# Tuning a helical minibinder against a phage protein

The starting design is an 89-residue minibinder that meets its target, a phage protein from Coprobacillaceae, mainly through its third helix.

Target sequence: MELTINNQVYEFKAGIGFLRDANKRIQQKIEGTDRVKDVGLQYLIAGIIDGEIEDLIDTLDLMNKGCAPRLTKKQIENYIEEVEDIDKLFDEVLGFLKNANVSKRITKDLLRRVEEARKNQ

Starting binder: SVLEEDVRRLRSAAKELLEEIRAFAARRRRRRRRRSRRDGREIARFERRKRRLKRRALEYFSNGALNLREYLGFLFLFDDMERYLYLVQ

Computed backbone of the complex, before any changes:
């Protein structure tokens, strides 16, 4: 995935590095054990589906972290404040996560749950 | 608001049920006995309570009282309950 920000093309990658970094953000202890459940990527994708701006910022930051040229988080924030169509940006990021090998099963499962909730209405 | 209070009650009820299931699993582990018919009935009661709370969580998600992130929190609690209930069977 690519974005043009201030006349510069930046790359975004949903690879193993992205998976690890996202999951380390939120860890849930499994009750009755010393194990932790790495749930950060699930929560991040849920935030994208929920339309949460902070999760959009964090997703773009983590996806660019392993790419060149590098963005700062502040550059991403400024871009989001000025982007013409924020809903289109959310849709682009969600579409990218839906097709990436490390995130597509989680993304499809979460979208399925939203659809199931609509049918139960 | 009333809806926010209902969500808090649901979360408390789910956490309480998880604690009851955990305590049950700990007691069975200490007794060194095979599953009894009384234990089977108690497990069945836990399963019914869990299913009721799962339906309520889905209803709140469906009507917008929970966003997806909040609903995931409930799913993780129910997953923990299911794991403990599996271990005692």
């Amino acid at each position: 995935m690519e974005l043009t920000i201030n006349n510069q093309v930046y790359e975004f990658k949903a690879g193993i590095g992205f998976l690890r970094d996202a999951n380390k953000r939120i860890q849930q202890k499994i009750e009755g054990t010393d194990r932790v459940k790495d749930v950060g990527l699930q929560y991040l994708i849920a935030g994208i589906i929920d339309g949460e701006i902070e999760d959009l910022i964090d997703t773009l930051d983590l996806m660019n972290k392993g790419c060149a040229p590098r963005l700062t988080k502040k550059q991403i924030e400024n871009y989001i404040e000025e982007v013409e169509d924020i809903d289109k940006l959310f849709d682009e990021v969600l579409g990218f996560l839906k097709n990436a090998n490390v995130s597509k099963r989680i993304t499809k499962d979460l979208l399925r749950r939203v659809e199931e909730a609509r049918k139960n209405q | 608001s009333v809806l926010e209070e209902d969500v808090r009650r649901l979360r408390s009820a789910a956490k309480e049920l998880l604690e009851e299931i955990r305590a049950f699993a700990a007691r069975r582990r200490r007794r060194r006995r095979r599953r009894s018919r009384r234990d089977g009935r108690e497990i069945a009661r836990f399963e019914r309570r869990k299913r009721r709370l799962k339906r309520r969580a889905l209803e709140y998600f469906s009507n917008g009282a929970l966003n997806l992130r909040e609903y995931l929190g409930f799913l993780f609690l129910f997953d923990d309950m299911e794991r403990y209930l599996y271990l005692v069977q």

On that helix, binder L68 and L72 rest on a largely hydrophobic patch that includes target A46, I49 and L110, while binder D80, R83 and Y84 face the target loop around E31. The binder's second helix lays F61 against target V114 and A117.

All structures and outcomes here come from computational prediction, with no experimental check. Each mutant carries substitutions in the binder and is compared with the reference, the best design so far.

## R22Y+G73R+F76L

Problem: What does R22Y+G73R+F76L do to the starting design?

Solution: Predicted binding is about the same. Binder position 22 trades its salt bridge with target E31 for contact with G32, and R73 leans on target Y43. L76 keeps only Q28 and Y43 from phenylalanine's broad footprint, while binder D80 gains a salt bridge with target K37. Gains and losses may cancel.

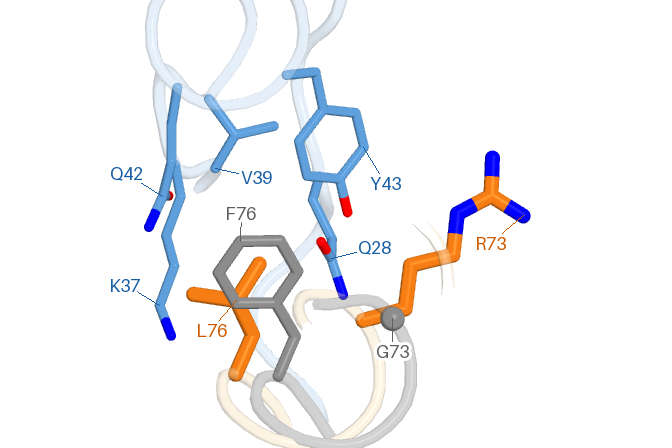
F76L and G73R near target Q28, K37 and Y43, with old side chains gray, new ones orange and target residues blue. The close-ups each come from a single predicted structure, whose polar contacts are dashed; the description keeps to bonds found in a majority of the models.

## S62I+R69Q+R83L

Problem: How does S62I+R69Q+R83L fare?

Solution: It is predicted to impair binding severely, and no reliable complex emerges. In the reference, binder S62 hydrogen-bonds to the backbone of target A117, R69 lies against Y43, and R83 touches I30. The mutant removes a hydroxyl and two positive charges together, so the cause cannot be singled out.

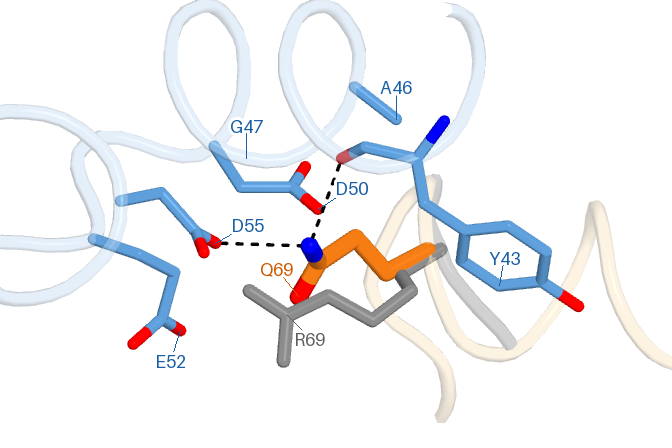
R69Q beside target Y43, D50 and D55.

## K15Q

Problem: Does K15Q, in the first helix, matter?

Solution: The prediction barely moves. Neither lysine nor glutamine keeps steady contact with the target, and a new hydrogen bond from binder Y84 to target E31 brings no evident benefit.

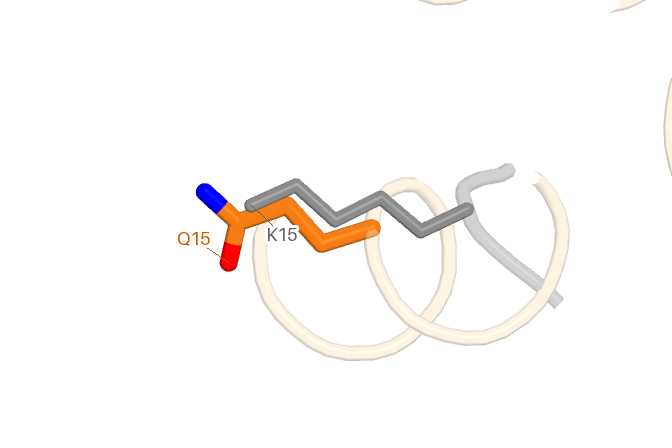
K15Q, with no target residue close enough to draw.

## L58M

Problem: What about L58M, in the second helix?

Solution: Binding is predicted to stay much as it is. Leucine grazes target N120, and methionine grazes E116 as well. Such a peripheral position probably accepts either.

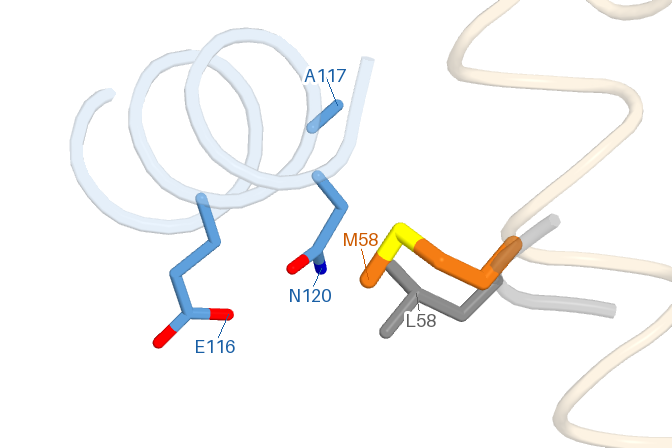
L58M near target E116, A117 and N120.

## N67D+L68Y+L75K

Problem: What follows from N67D+L68Y+L75K?

Solution: Predicted binding falls sharply, leaving no trustworthy pose. Binder N67 normally touches target D50, L68 nestles among A46, I49, L110 and V114, and L75 meets R113. Aspartate and lysine could each face a like charge, and tyrosine could crowd the leucine's site. Any of these might be responsible.

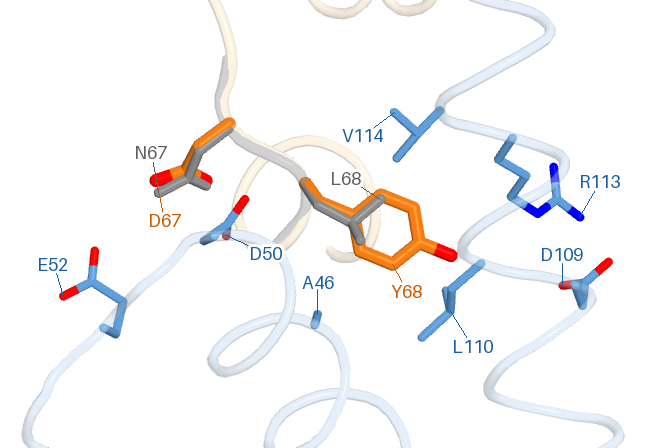
L68Y and N67D, laid onto the earlier design's pose, near target A46, D50 and L110.

## R69N

Problem: What does R69N change at the start of the third helix?

Solution: It is predicted to impair binding. Asparagine preserves arginine's contact with target Y43 and its backbone hydrogen bond to D50, and even adds a hydrogen bond to D50. The missing positive charge may matter more, since target D50, E52 and D55 make this neighborhood acidic.

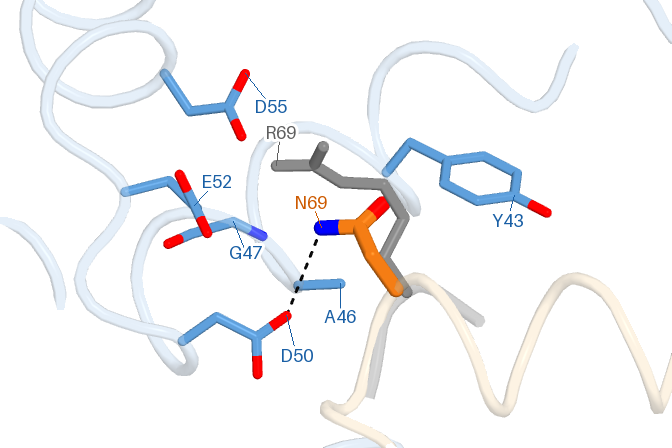
R69N beside target Y43, D50 and D55.

## R69E

Problem: And R69E, at the same position?

Solution: The predicted loss of binding is large, with no dependable placement of the binder. Glutamate would bring a negative charge to that acidic patch. Positive ranks above neutral, and neutral above negative, which suggests an electrostatic preference.

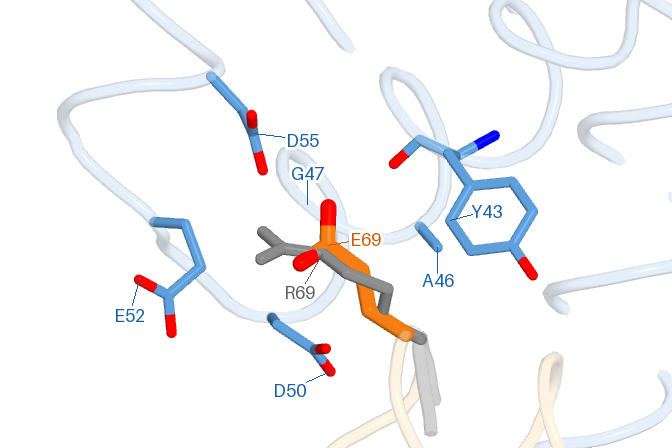
R69E near target D50, E52 and D55.

## R22E+L72Q+D80F

Problem: Where does R22E+L72Q+D80F lead?

Solution: This mutant is predicted to impair binding greatly, and its pose is uncertain. Binder R22's salt bridge with target E31 would become a repulsion, a polar group replaces the leucine lying on target Q42 and L110, and a bulky ring replaces D80 beside E31. Their effects cannot be separated.

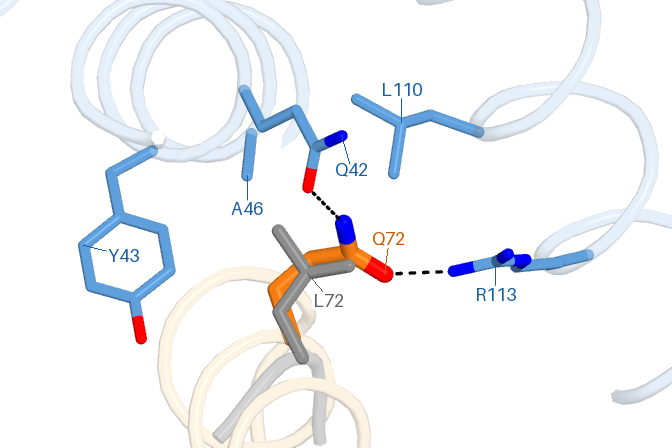
L72Q among target Q42, Y43 and L110.

## Y84L

Problem: What happens with Y84L, late in the third helix?

Solution: It is predicted to improve binding and becomes the reference. Leucine gives up tyrosine's hydrogen bond to the backbone of target G32 but stays against E31, which binder R83 now touches too. The smaller side chain may let this loop settle more comfortably.

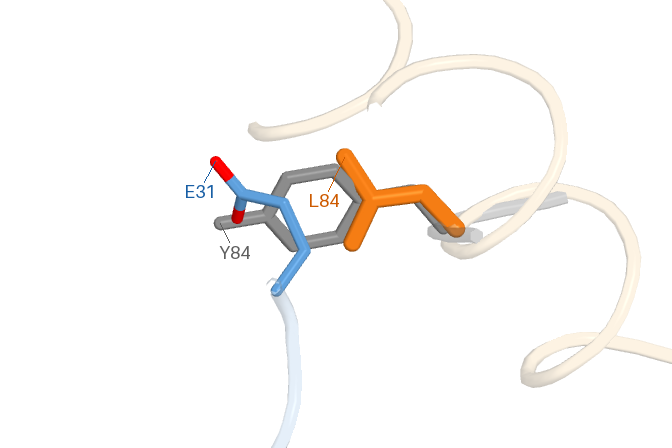
Y84L beside target E31, with the old binder laid onto the new pose.

## L72N

Problem: What is the effect of L72N on the new reference?

Solution: Predicted binding is much weaker. Leucine lies against target Q42, Y43 and L110. Asparagine hydrogen-bonds to Q42 and R113 but loses Y43 and L110, and the polar bonds apparently cannot repay the lost hydrophobic contact.

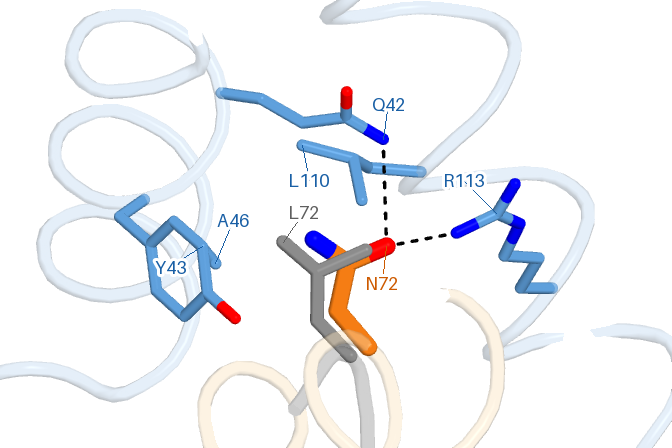
L72N near target Q42, L110 and R113.

## F76N

Problem: How does F76N play out, midway along the third helix?

Solution: The substitution is predicted to improve binding, so it joins Y84L in the reference. Phenylalanine spreads over target Q28, V39, Q42 and Y43, whereas asparagine touches Q28 and hydrogen-bonds to K37. A compact polar group may suit this partly polar surface better than a ring.

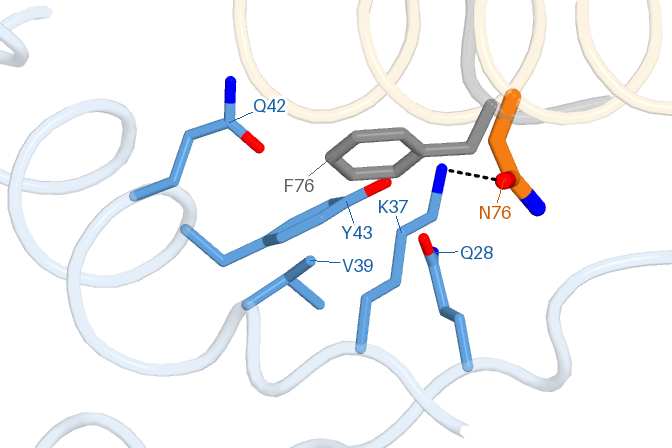
F76N near target Q28, K37 and Y43.

## L68S

Problem: What does L68S do?

Solution: It is predicted to impair binding drastically, and no convincing complex forms. Serine is too short and polar to replace leucine among target A46, I49, L110 and V114. This points to binder L68 as a hydrophobic anchor.

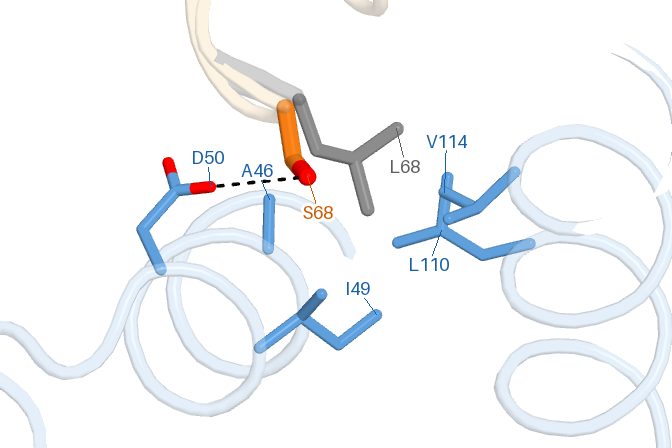
L68S among target A46, I49, L110 and V114.

## L84I

Problem: How does the isomer swap L84I compare?

Solution: Predicted binding declines. Both side chains touch target E31, so the contacts offer no explanation. Isoleucine branches closer to the backbone, which may fit this helix less well.

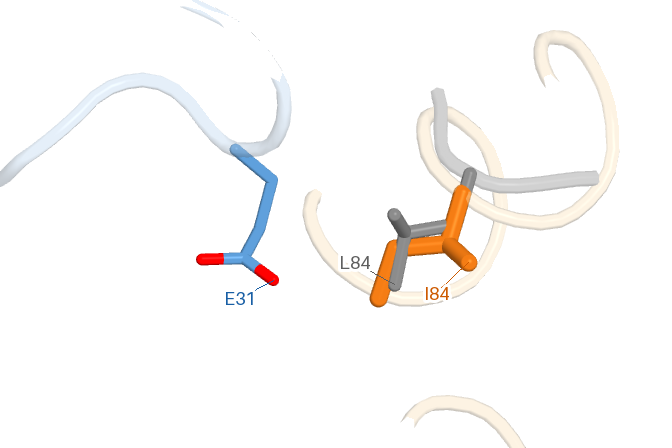
L84I beside target E31.

## F61W

Problem: What comes of F61W, in the second helix?

Solution: A steep drop in binding is predicted, without a reliable pose. Phenylalanine sits against target V114 and A117, and tryptophan's larger double ring probably cannot fit the same space.

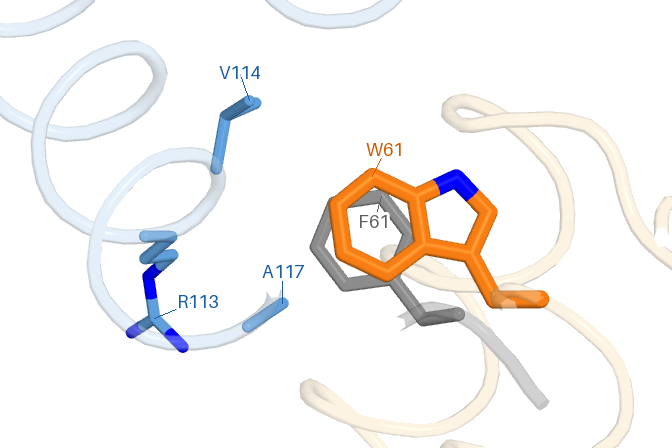
F61W beside target R113, V114 and A117.

## N76Y

Problem: What does N76Y do at a position already changed?

Solution: It is predicted to impair binding. Tyrosine replaces asparagine's hydrogen bond to target K37 with one to Q42 and spreads across Q28, K37, V39 and Y43. Both aromatic residues tried here rank below asparagine, so a broader footprint does not seem to be what this site needs.

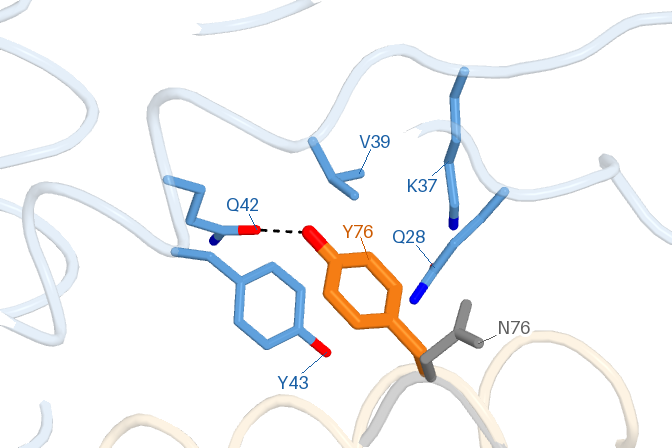
N76Y among target Q28, K37, Q42 and Y43.

## D80E

Problem: Does the extra methylene of D80E make a difference?

Solution: Predicted binding deteriorates sharply. Aspartate touches target E31 despite their like charges, while glutamate only brushes I30. Binder R83 also loses target I30 and E31, and N76 loses Q28 while gaining a hydrogen bond to Y43. The longer acid may push the target loop away.

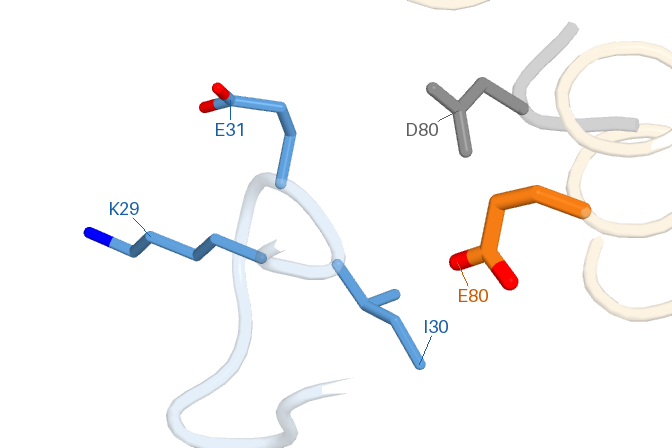
D80E near target K29, I30 and E31.

## A14S+N67G+D80N

Problem: How does A14S+N67G+D80N compare with the reference?

Solution: It is predicted to improve binding, and all three substitutions are carried forward. Binder S14 has no steady target contact, and G67 only skims target D50, which asparagine rested on. N80 stays against target E31 without the charge repulsion, a plausible but unisolated source of the gain. Binder F61 picks up target R113, while N76 loses its hydrogen bond to K37, so that bond appears dispensable.

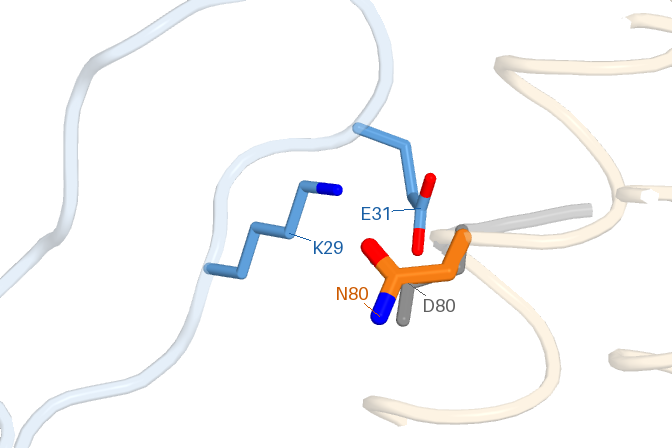
D80N beside target K29 and E31.

## F46Y+R56I+S62A

Problem: What results from F46Y+R56I+S62A, all in the second helix?

Solution: Predicted binding is essentially unchanged. Binder positions 46 and 56 make no lasting target contact. A62 loses serine's hydrogen bonds to target A117 and Q121 but touches both residues, suggesting that a small side chain can suffice.

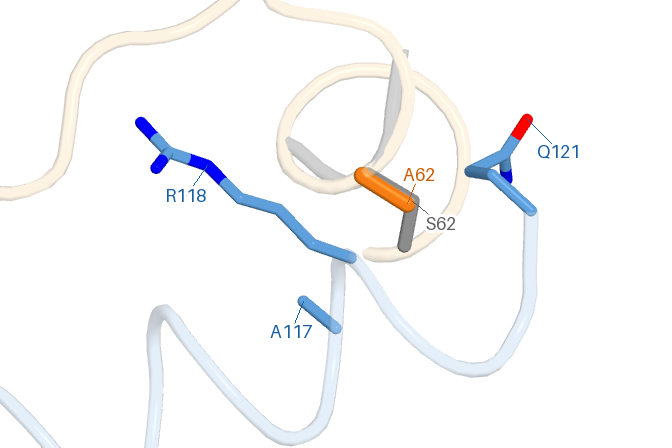
S62A near target A117, R118 and Q121.

## L72S

Problem: What does L72S do at the center of the interface?

Solution: It is predicted to impair binding. Serine retains the contact and backbone hydrogen bond with target Y43 but loses Q42 and L110. Binder Y71 and L75 now reach target R113, perhaps softening the loss. As with asparagine, leucine's hydrophobic bulk seems to be missed.

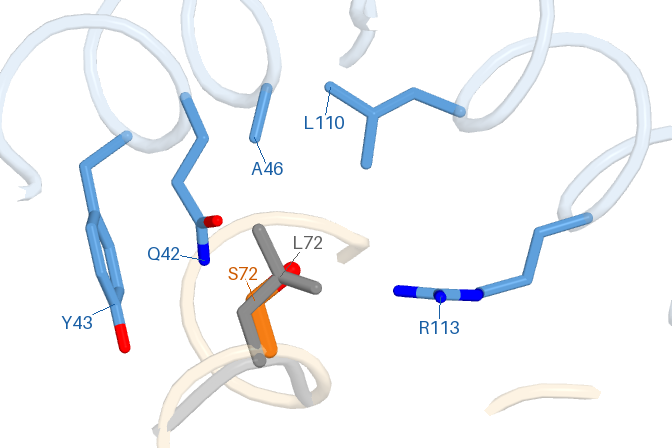
L72S near target Q42, Y43 and L110.

## What this target wants

The best design is A14S+N67G+F76N+D80N+Y84L. It has a confidently modelled interface and is predicted to bind far better than the start.

Final binder: SVLEEDVRRLRSASKELLEEIRAFAARRRRRRRRRSRRDGREIARFERRKRRLKRRALEYFSNGALGLREYLGFLNLFDNMERLLYLVQ

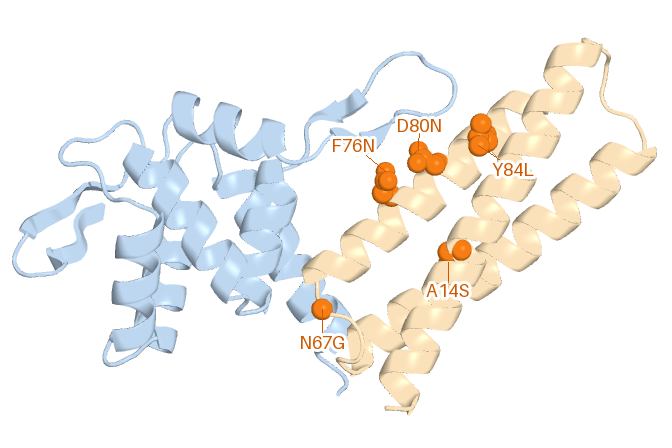
The final complex, with the target pale blue, the binder pale orange and side chains that differ from the start as orange spheres.

The predictions favor a closely fitted hydrophobic center: binder L68 among target A46, I49, L110 and V114, L72 against Y43 and L110, and F61 on V114 and A117. Beside it they favor arginine at 69, which in the final model forms a salt bridge with target D55, and a small residue at 62.

Toward the target's E31 loop, they favor asparagine at binder position 76 and leucine at 84. Neutral asparagine at 80 also looks suitable, though it was tested only in combination. Binder R22 and R83 complete the contact with that loop.

The choices to avoid, by these predictions, are small polar residues at 68 or 72, tryptophan at 61, loss of the positive charge at 69, aromatic rings at 76, glutamate at 80, and tyrosine or isoleucine at 84.